A nanobody against the helical surface of FliT

The binder covered a surface formed by two helices and their connecting loop on the flagellar protein FliT from an unclassified Mariprofundus. Everything concluded here about binding, like the structures themselves, came from computational prediction rather than measurement.

Target sequence: MKTSPDAVQDQISGCLKALDGLNRCIRGRNWAKLGERDRALNSAMNQLQISVEKLPNLDDNLISQLQSLNLQFRRTQRKLSSLIRAAESDIASLEKGMRKVAMIREALDG

Starting nanobody (VHH): DVQLQASGGGSVQAGGSLRLSCVASQNISTFVFMGWYRQVPGSQRERVALINFFRTEYAGSVEGRFTISRDNAKNSIYLQMNNLKPEDSAVYYCRAQYRRDYWGQGTQVTVSS

The predicted pose of the binder on its target:
């Protein structure tokens, strides 16, 4: 079973679609779907790499498309990391606040 | 043309560690991917670990034990192999893809029981 450049181009399109889906989740703060969309992107990227490994040659057009996909992927990963980091900071602040509330409640009860 | 120089193979007892190195003759930051493959006599080469534009990938049999890394300043990739098993014994090859395939010479890894 031989992989073709056309099949690789279709897979690049699939990765771009998955990136768009993940970017929409990031913009919308859709925590419920983030994991699903991240897994879909990772699965698409894995399949793309398997196909690229089987090609004996990569022409300059295909290399350029892979480089463009890489830039978009890195951009999305930076956005996702920033979102997660912000959420972790918010959780830490809430936990600190919850500890303060627990101390106040204990003082009132006691 | 890209030339790849692999080194770091040797003999080790089961449970031991080795670090393989692969030095490229030119800037590796533009390569589509680089990776480590291994071959035992009578079998096809199998992918062990790979680093591309996006991420690292590992064969299931080595995940958690092997780590691929890249040093662009030294035009090198590495394979840190921990907790080695006899079934890891093989000739290890580094590979680079930029327009076409380039392969380094093999380096033998032998793991004794």
């Amino acid at each position: 079973m031989k992989t073709s450049p056309d099949a690789v181009q279709d897979q690049i399109s699939g990765c771009l679609k998955a990136l768009d889906g993940l970017n929409r989740c990031i913009r919308g703060r859709n925590w419920a779907k983030l994991g699903e969309r991240d897994r879909a992107l990772n699965s698409a990227m894995n399949q793309l790499q398997i196909s690229v490994e089987k090609l004996p040659n990569l022409d300059d057009n295909l290399i350029s498309q892979l480089q463009s996909l890489n830039l978009q992927f890195r951009r999305t990963q930076r956005k996702l990391s920033s979102l997660i980091r912000a959420a972790e900071s918010d959780i830490a602040s809430l936990e600190k606040g919850m500890r303060k509330v627990a101390m106040i409640r204990e003082a009132l009860d006691g | 043309d890209v030339q790849l120089q692999a080194s770091g193979g040797g003999s080790v007892q089961a449970g031991g560690s080795l670090r393989l190195s692969c030095v490229a003759s030119q800037n590796i930051s533009t390569f589509v991917f680089m990776g480590w493959y291994r071959q035992v006599p009578g079998s096809q080469r199998e992918r062990v670990a790979l680093i591309n534009f996006f991420r690292t990938e590992y064969a299931g049999s080595v995940e958690g034990r092997f780590t691929i890394s890249r040093d662009n300043a030294k035009n090198s990739i590495y394979l840190q192999m921990n907790n080695l098993k006899p079934e890891d014994s093989a000739v290890y090859y580094c590979r680079a893809q930029y327009r076409r395939d380039y392969w380094g010479q093999g380096t033998q890894v032998t793991v004794s029981s």

Residues were numbered sequentially along each chain, not by an antibody scheme. The binder's CDR1 and CDR2 loops lay across the helices, CDR3 reached the target loop around Leu58, and framework Arg47 formed a salt bridge with target Glu53. Each candidate was made from and compared with the template, the best design so far.

The first candidate, with serine in place of Glu57 in CDR2 and leucine in place of Tyr98 in CDR3, was predicted to bind far worse. Glu57 had only grazed the target, whereas Tyr98 had rested against target Ile63. Losing that ring may have mattered, but the candidate could not be placed reliably on FliT, and neither mutation was isolated.

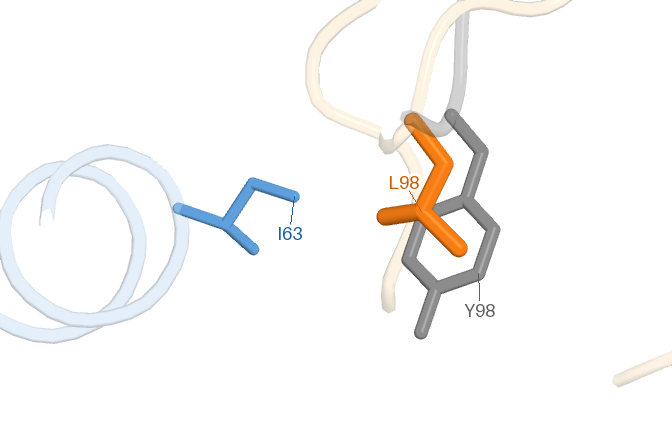
Leucine in place of Tyr98 beside target Ile63, with the old side chain gray, the new one orange and the target residue blue. Here and below, any dashes link polar atoms that lie close in one sampled model; the text goes by what most predictions agree on, which may be fewer bonds.

Valine in place of Phe54 in CDR2 was predicted to impair binding. The phenylalanine had lain against target Met45, Leu69, Asn70 and Phe73, and no dependable binding arrangement emerged without it. Valine was probably too short to span both helices.

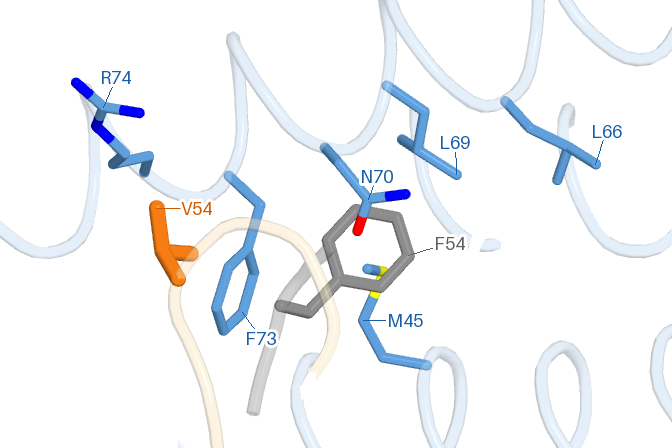
Valine in place of Phe54, with target Met45, Leu69, Asn70 and Phe73.

Leucine in place of Phe54, with glutamine in place of Arg100 in CDR3, was expected to hurt greatly. Arg100 had merely brushed target Pro56 and Asn57, so the lost aromatic ring seemed the likelier cause, although the complex was too uncertain to show new contacts.

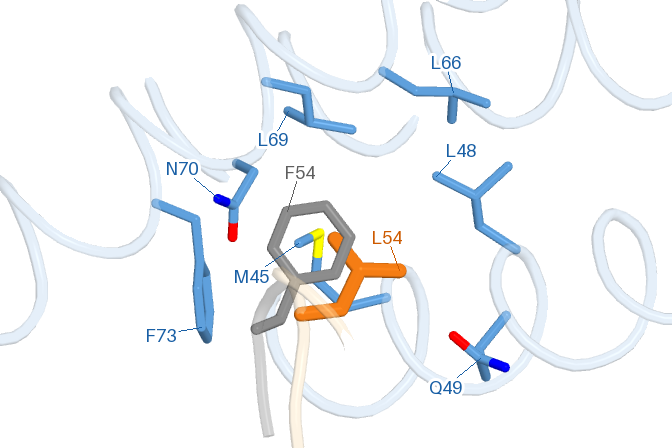
Leucine in place of Phe54, with target Met45, Leu69, Asn70 and Phe73.

With threonine in place of Phe33 in CDR1 and arginine in place of Asn52 in CDR2, the nanobody was predicted to bind worse. Arg52 stayed against target Gln49 and added a salt bridge to Glu53, but Thr33 lost the ring's packing on target Val52 and Glu53. The new charge pair apparently did not make up for the other changes.

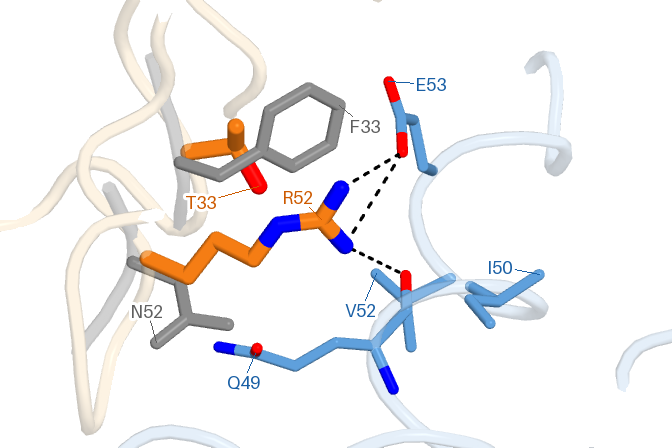
Arginine in place of Asn52 and threonine in place of Phe33, with target Gln49, Val52 and Glu53.

Arginine in place of Gln97 in CDR3 was predicted to improve binding. Like glutamine, it touched target Leu58 and hydrogen-bonded to the Leu55 backbone, but it also reached the backbone of target Val52. Its longer side chain, rich in hydrogen-bond donors, probably suited the carbonyls exposed at the helix end. Elsewhere, some packing gave way to hydrogen bonds. This candidate became the template.

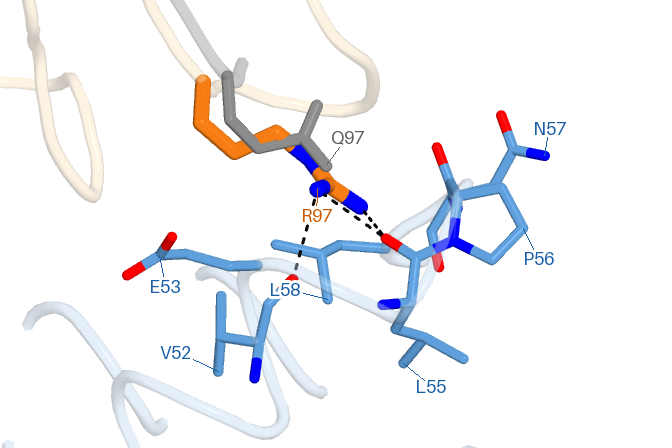
Arginine in place of Gln97, with target Val52, Leu55 and Leu58.

Lysine in place of Phe53 and tyrosine in place of Phe54, both in CDR2, were together expected to help. Position 53 exchanged packing on target Asn70 for a backbone hydrogen bond to Arg74, while the ring at 54 moved from target Met45 and Phe73 to Asn70, Leu71 and Arg74. Binder Arg55 settled against target Met45. The benefit may have come from this rearrangement as a whole, and both mutations were carried forward.

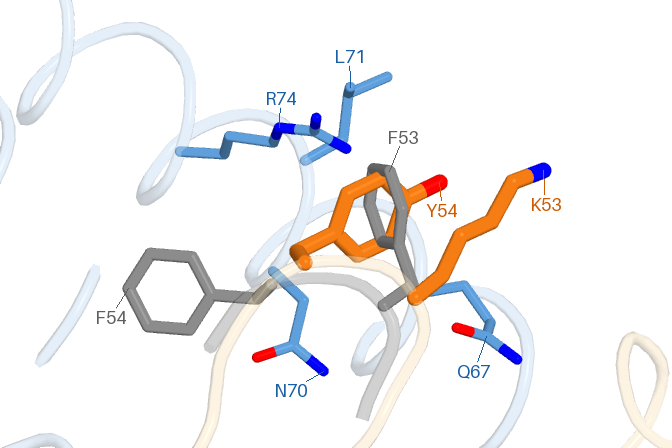
Lysine in place of Phe53 and tyrosine in place of Phe54 near target Asn70, Leu71 and Arg74, with the old binder overlaid on the new pose.

Tyrosine in place of Phe33 was predicted to impair binding. Both rings lay against target Glu53, so the contacts did not explain the cost of the added hydroxyl.

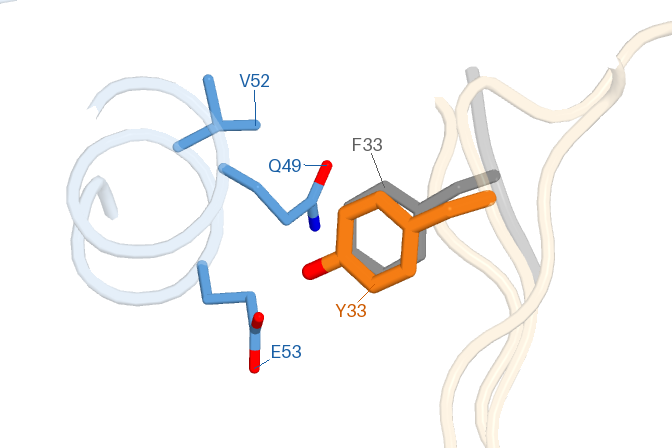
Tyrosine in place of Phe33, with target Gln49, Val52 and Glu53.

A candidate carrying tyrosine in place of Thr30 in CDR1 and methionine in place of Arg55 in CDR2 was predicted to bind much worse. Position 30 still only skimmed target Gln67. Methionine kept the arginine's contact with target Met45 but not Phe73, and binder Lys53 lost its backbone bond to target Arg74, suggesting a loosened CDR2.

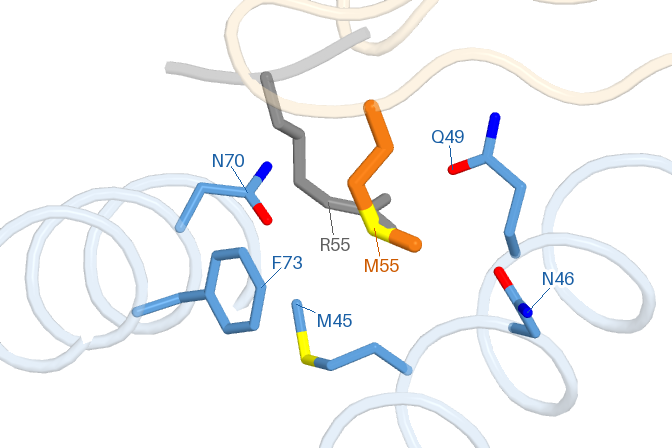
Methionine in place of Arg55, with target Met45 and Phe73.

Asparagine in place of Thr30 and aspartate in place of Phe33 were expected to hurt severely. Position 30 remained peripheral, while Asp33 traded packing on target Glu53 for a hydrogen bond to Gln49. Binder Arg95 also lost its salt bridge and hydrogen bond to target Glu53. A carboxylate so near that glutamate was plausibly repelled.

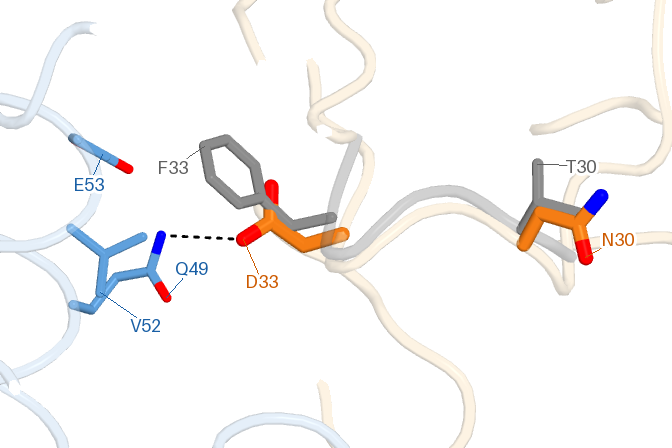
Aspartate in place of Phe33 and asparagine in place of Thr30, with target Gln49, Val52 and Glu53.

In CDR3, glycine in place of Arg97 and isoleucine in place of Arg99 were predicted to impair binding greatly. Arg97 had bonded to the backbone of target Val52 and Leu55, and Arg99 had formed a salt bridge with target Asp60. Neither replacement side chain could supply those interactions, which may explain why no convincing complex emerged.

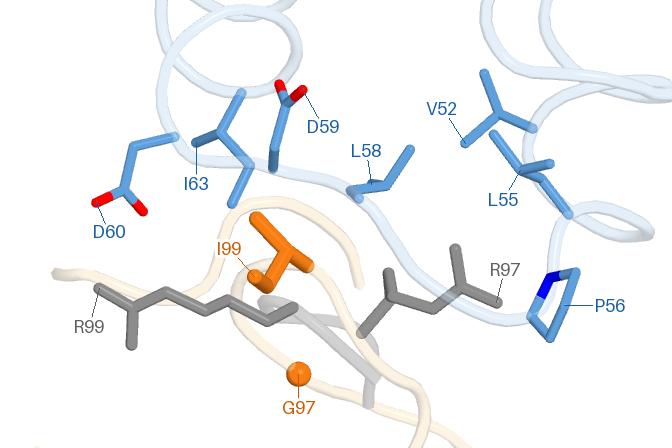
Glycine in place of Arg97 and isoleucine in place of Arg99, overlaid on the earlier pose near target Leu55, Leu58 and Asp60.

Glutamine in place of Tyr54, combined with threonine in place of Arg100, was expected to hurt. Glutamine retained contact with target Arg74 but gave up Asn70 and Leu71, whereas position 100 stayed at the margin. The result again suggested a need for a broad ring at 54.

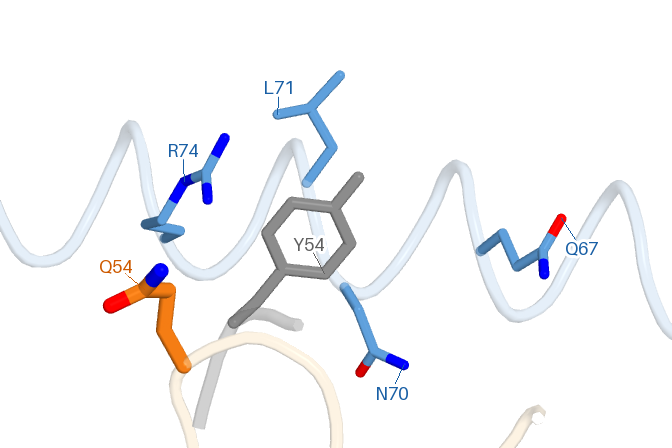
Glutamine in place of Tyr54, with target Asn70, Leu71 and Arg74.

A candidate carrying serine in place of Thr30 and isoleucine in place of Lys53 was predicted to bind better. Where lysine had offered a backbone bond to target Arg74, isoleucine nestled against target Met45, Leu48 and Gln49, with backbone bonds to Gln49 and Asn70. Binder Tyr54 shifted onto target Met45, and the Ser30 backbone bonded to target Gln67. A branched hydrophobic side chain probably suited the methionine and leucine, although neither mutation was tested alone. Both entered the template.

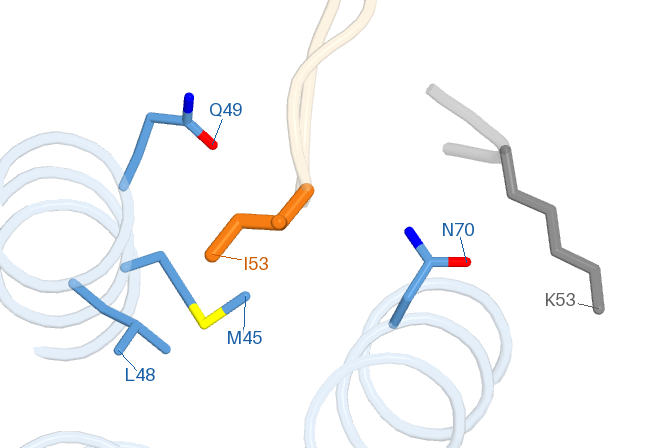
Isoleucine in place of Lys53 near target Met45, Leu48, Gln49 and Asn70, with the old binder overlaid on the new pose.

Tyrosine in place of Phe33 and serine in place of Asn52 were predicted to impair binding sharply. The ring touched target Gln49 instead of Val52, and the shorter serine scarcely reached Gln49. Binder Ile53 left target Met45 and Leu48 for Phe73 and Arg74, suggesting that CDR2 had been displaced.

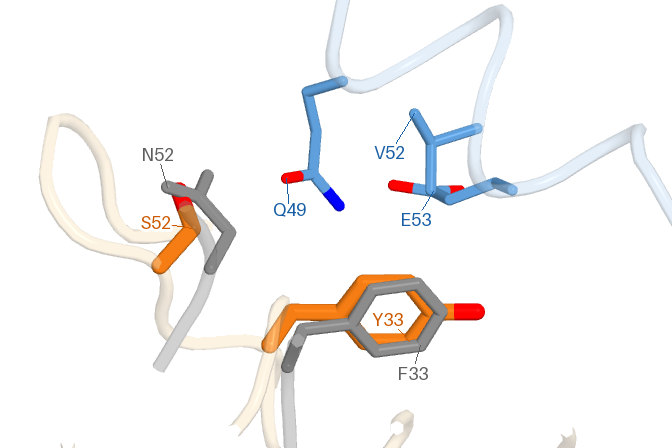
Tyrosine in place of Phe33 and serine in place of Asn52, with target Gln49, Val52 and Glu53.

On its own in this template, tyrosine in place of Phe33 was expected to hurt greatly. It kept contact with target Glu53 but lost Val52, and binder Ile53 again left target Met45 and Leu48. Accommodating the hydroxyl may have disturbed the neighbouring loop.

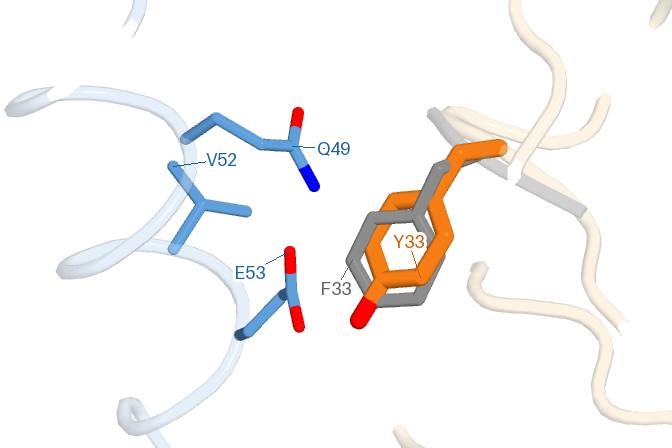
Tyrosine in place of Phe33 beside target Gln49, Val52 and Glu53.

With only serine in place of Asn52, the nanobody was predicted to bind far worse. Packing on target Gln49 nearly vanished, binder Phe33 lost target Val52, and binder Ile53 lost target Leu48. Asparagine may have steadied its neighbours, at least with the rest of the template unchanged.

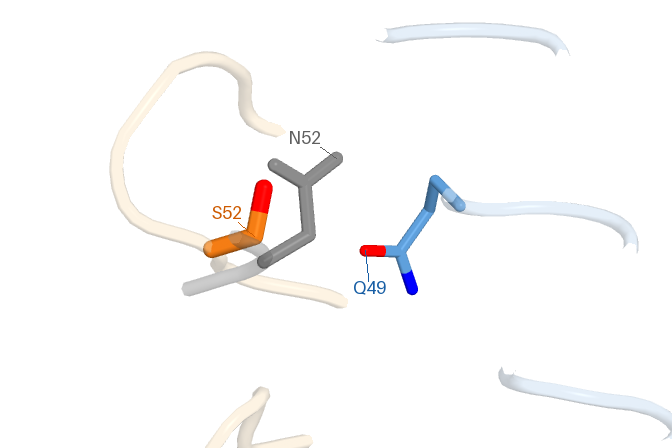
Serine in place of Asn52, with target Gln49.

Tyrosine in place of Phe33, paired with glycine in place of Tyr98, was predicted to impair binding severely. Glycine surrendered most of the contact with target Ile63, while Tyr33 lost target Val52 and binder Ile53 slipped off target Met45 and Leu48. Since Tyr33 alone had done much the same, the glycine's share was unclear.

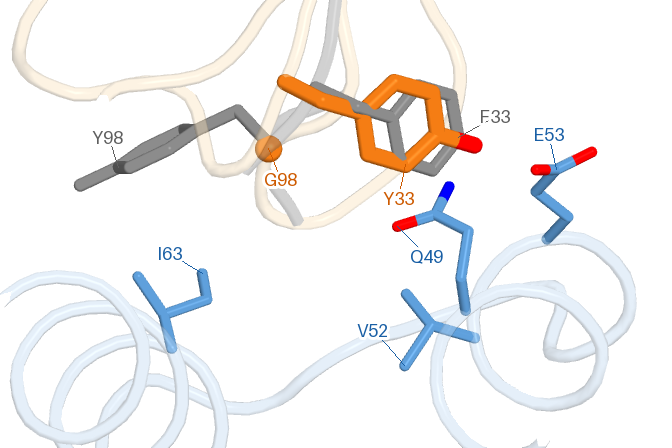
Tyrosine in place of Phe33 and glycine in place of Tyr98, with target Val52, Glu53 and Ile63.

Serine in place of Asn52 and lysine in place of Arg95 in CDR3 were expected to hurt badly. Serine hydrogen-bonded to target Gln49, but lysine failed to keep the salt bridge to target Glu53. Arginine's reach may have mattered as well as its charge, although the serine alone had already been costly.

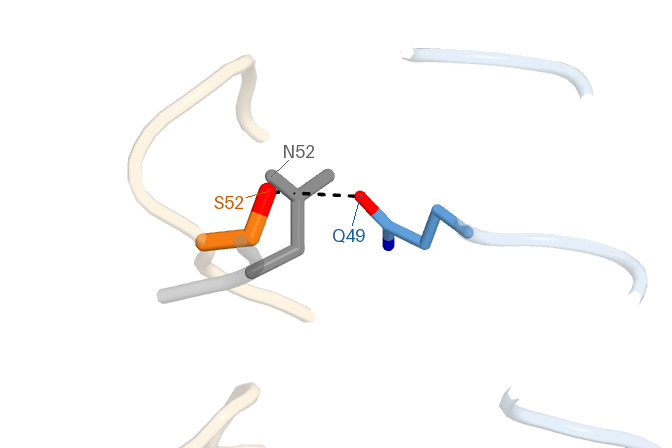
Serine in place of Asn52 beside target Gln49.

With glutamate in place of Arg95 and phenylalanine in place of Arg97, both in CDR3, the candidate was predicted to bind much worse. Arg95 had paired with target Glu53, while Arg97 had rested on target Leu58 and bonded to the backbone of Val52, Leu55 and Pro56. Glutamate probably repelled Glu53, and the phenylalanine ring had no hydrogen-bond donors to offer. The modelled complex was too uncertain to reveal new contacts, and the effects of the two mutations could not be separated.

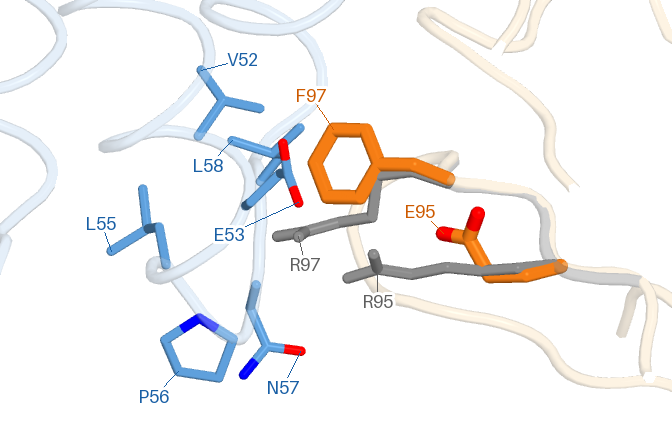
Glutamate in place of Arg95 and phenylalanine in place of Arg97, overlaid on the earlier pose near target Val52, Glu53, Leu55, Pro56 and Leu58.

Serine in place of Asn52, together with glycine in place of Tyr98, was predicted to leave binding about unchanged. Gly98 hardly met target Ile63, but Ser52 now preserved the packing on target Gln49, and the backbone of binder Ser29 bonded to target Gln67. The cost of serine thus appeared to depend on context, though the contacts did not show how glycine offset it. The template was retained.

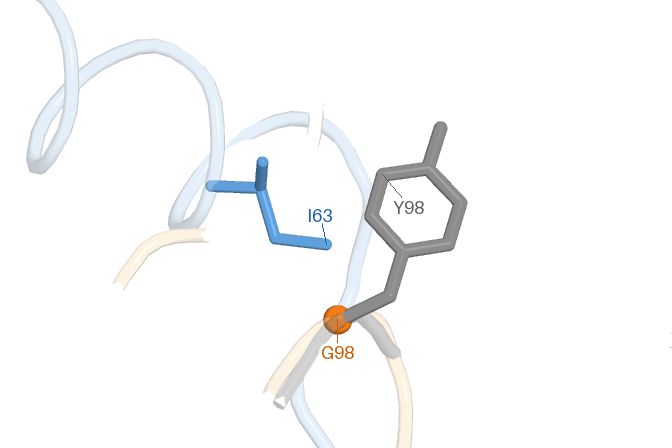
Glycine in place of Tyr98, with target Ile63.

The best design overall carried serine in place of Thr30, isoleucine in place of Phe53, tyrosine in place of Phe54 and arginine in place of Gln97. It was predicted to bind far better than the starting nanobody, through a confidently modelled interface.

Final sequence: DVQLQASGGGSVQAGGSLRLSCVASQNISSFVFMGWYRQVPGSQRERVALINIYRTEYAGSVEGRFTISRDNAKNSIYLQMNNLKPEDSAVYYCRARYRRDYWGQGTQVTVSS

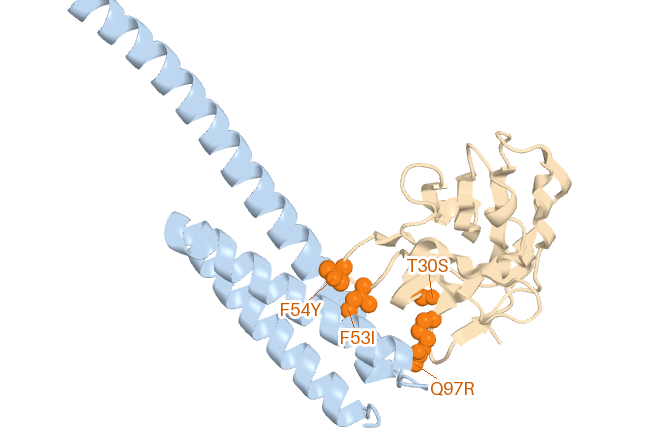
The final complex, with the target pale blue, the binder pale orange and the side chains that differ from the start as orange spheres.

On the helices, the predictions favored a binder with phenylalanine at 33 against target Val52 and Glu53, a hydrophobic isoleucine at 53 against target Met45 and Leu48 (introduced alongside Ser30), and an aromatic ring at 54 near target Met45 and Phe73. Asparagine at 52 was the more dependable partner for target Gln49. Around the loop they favored arginines, with binder Arg47 and Arg95 pairing with target Glu53, Arg99 with target Asp60, and Arg97 donating hydrogen bonds to the backbone of target Val52, Leu55 and Pro56. Of these arginines, only Arg97 had its benefit isolated. The predictions disfavored designs with a small, acidic or hydroxyl-bearing residue at binder position 33, a non-aromatic residue at 54, or a CDR3 deprived of the arginines that held the target's loop and nearby acids.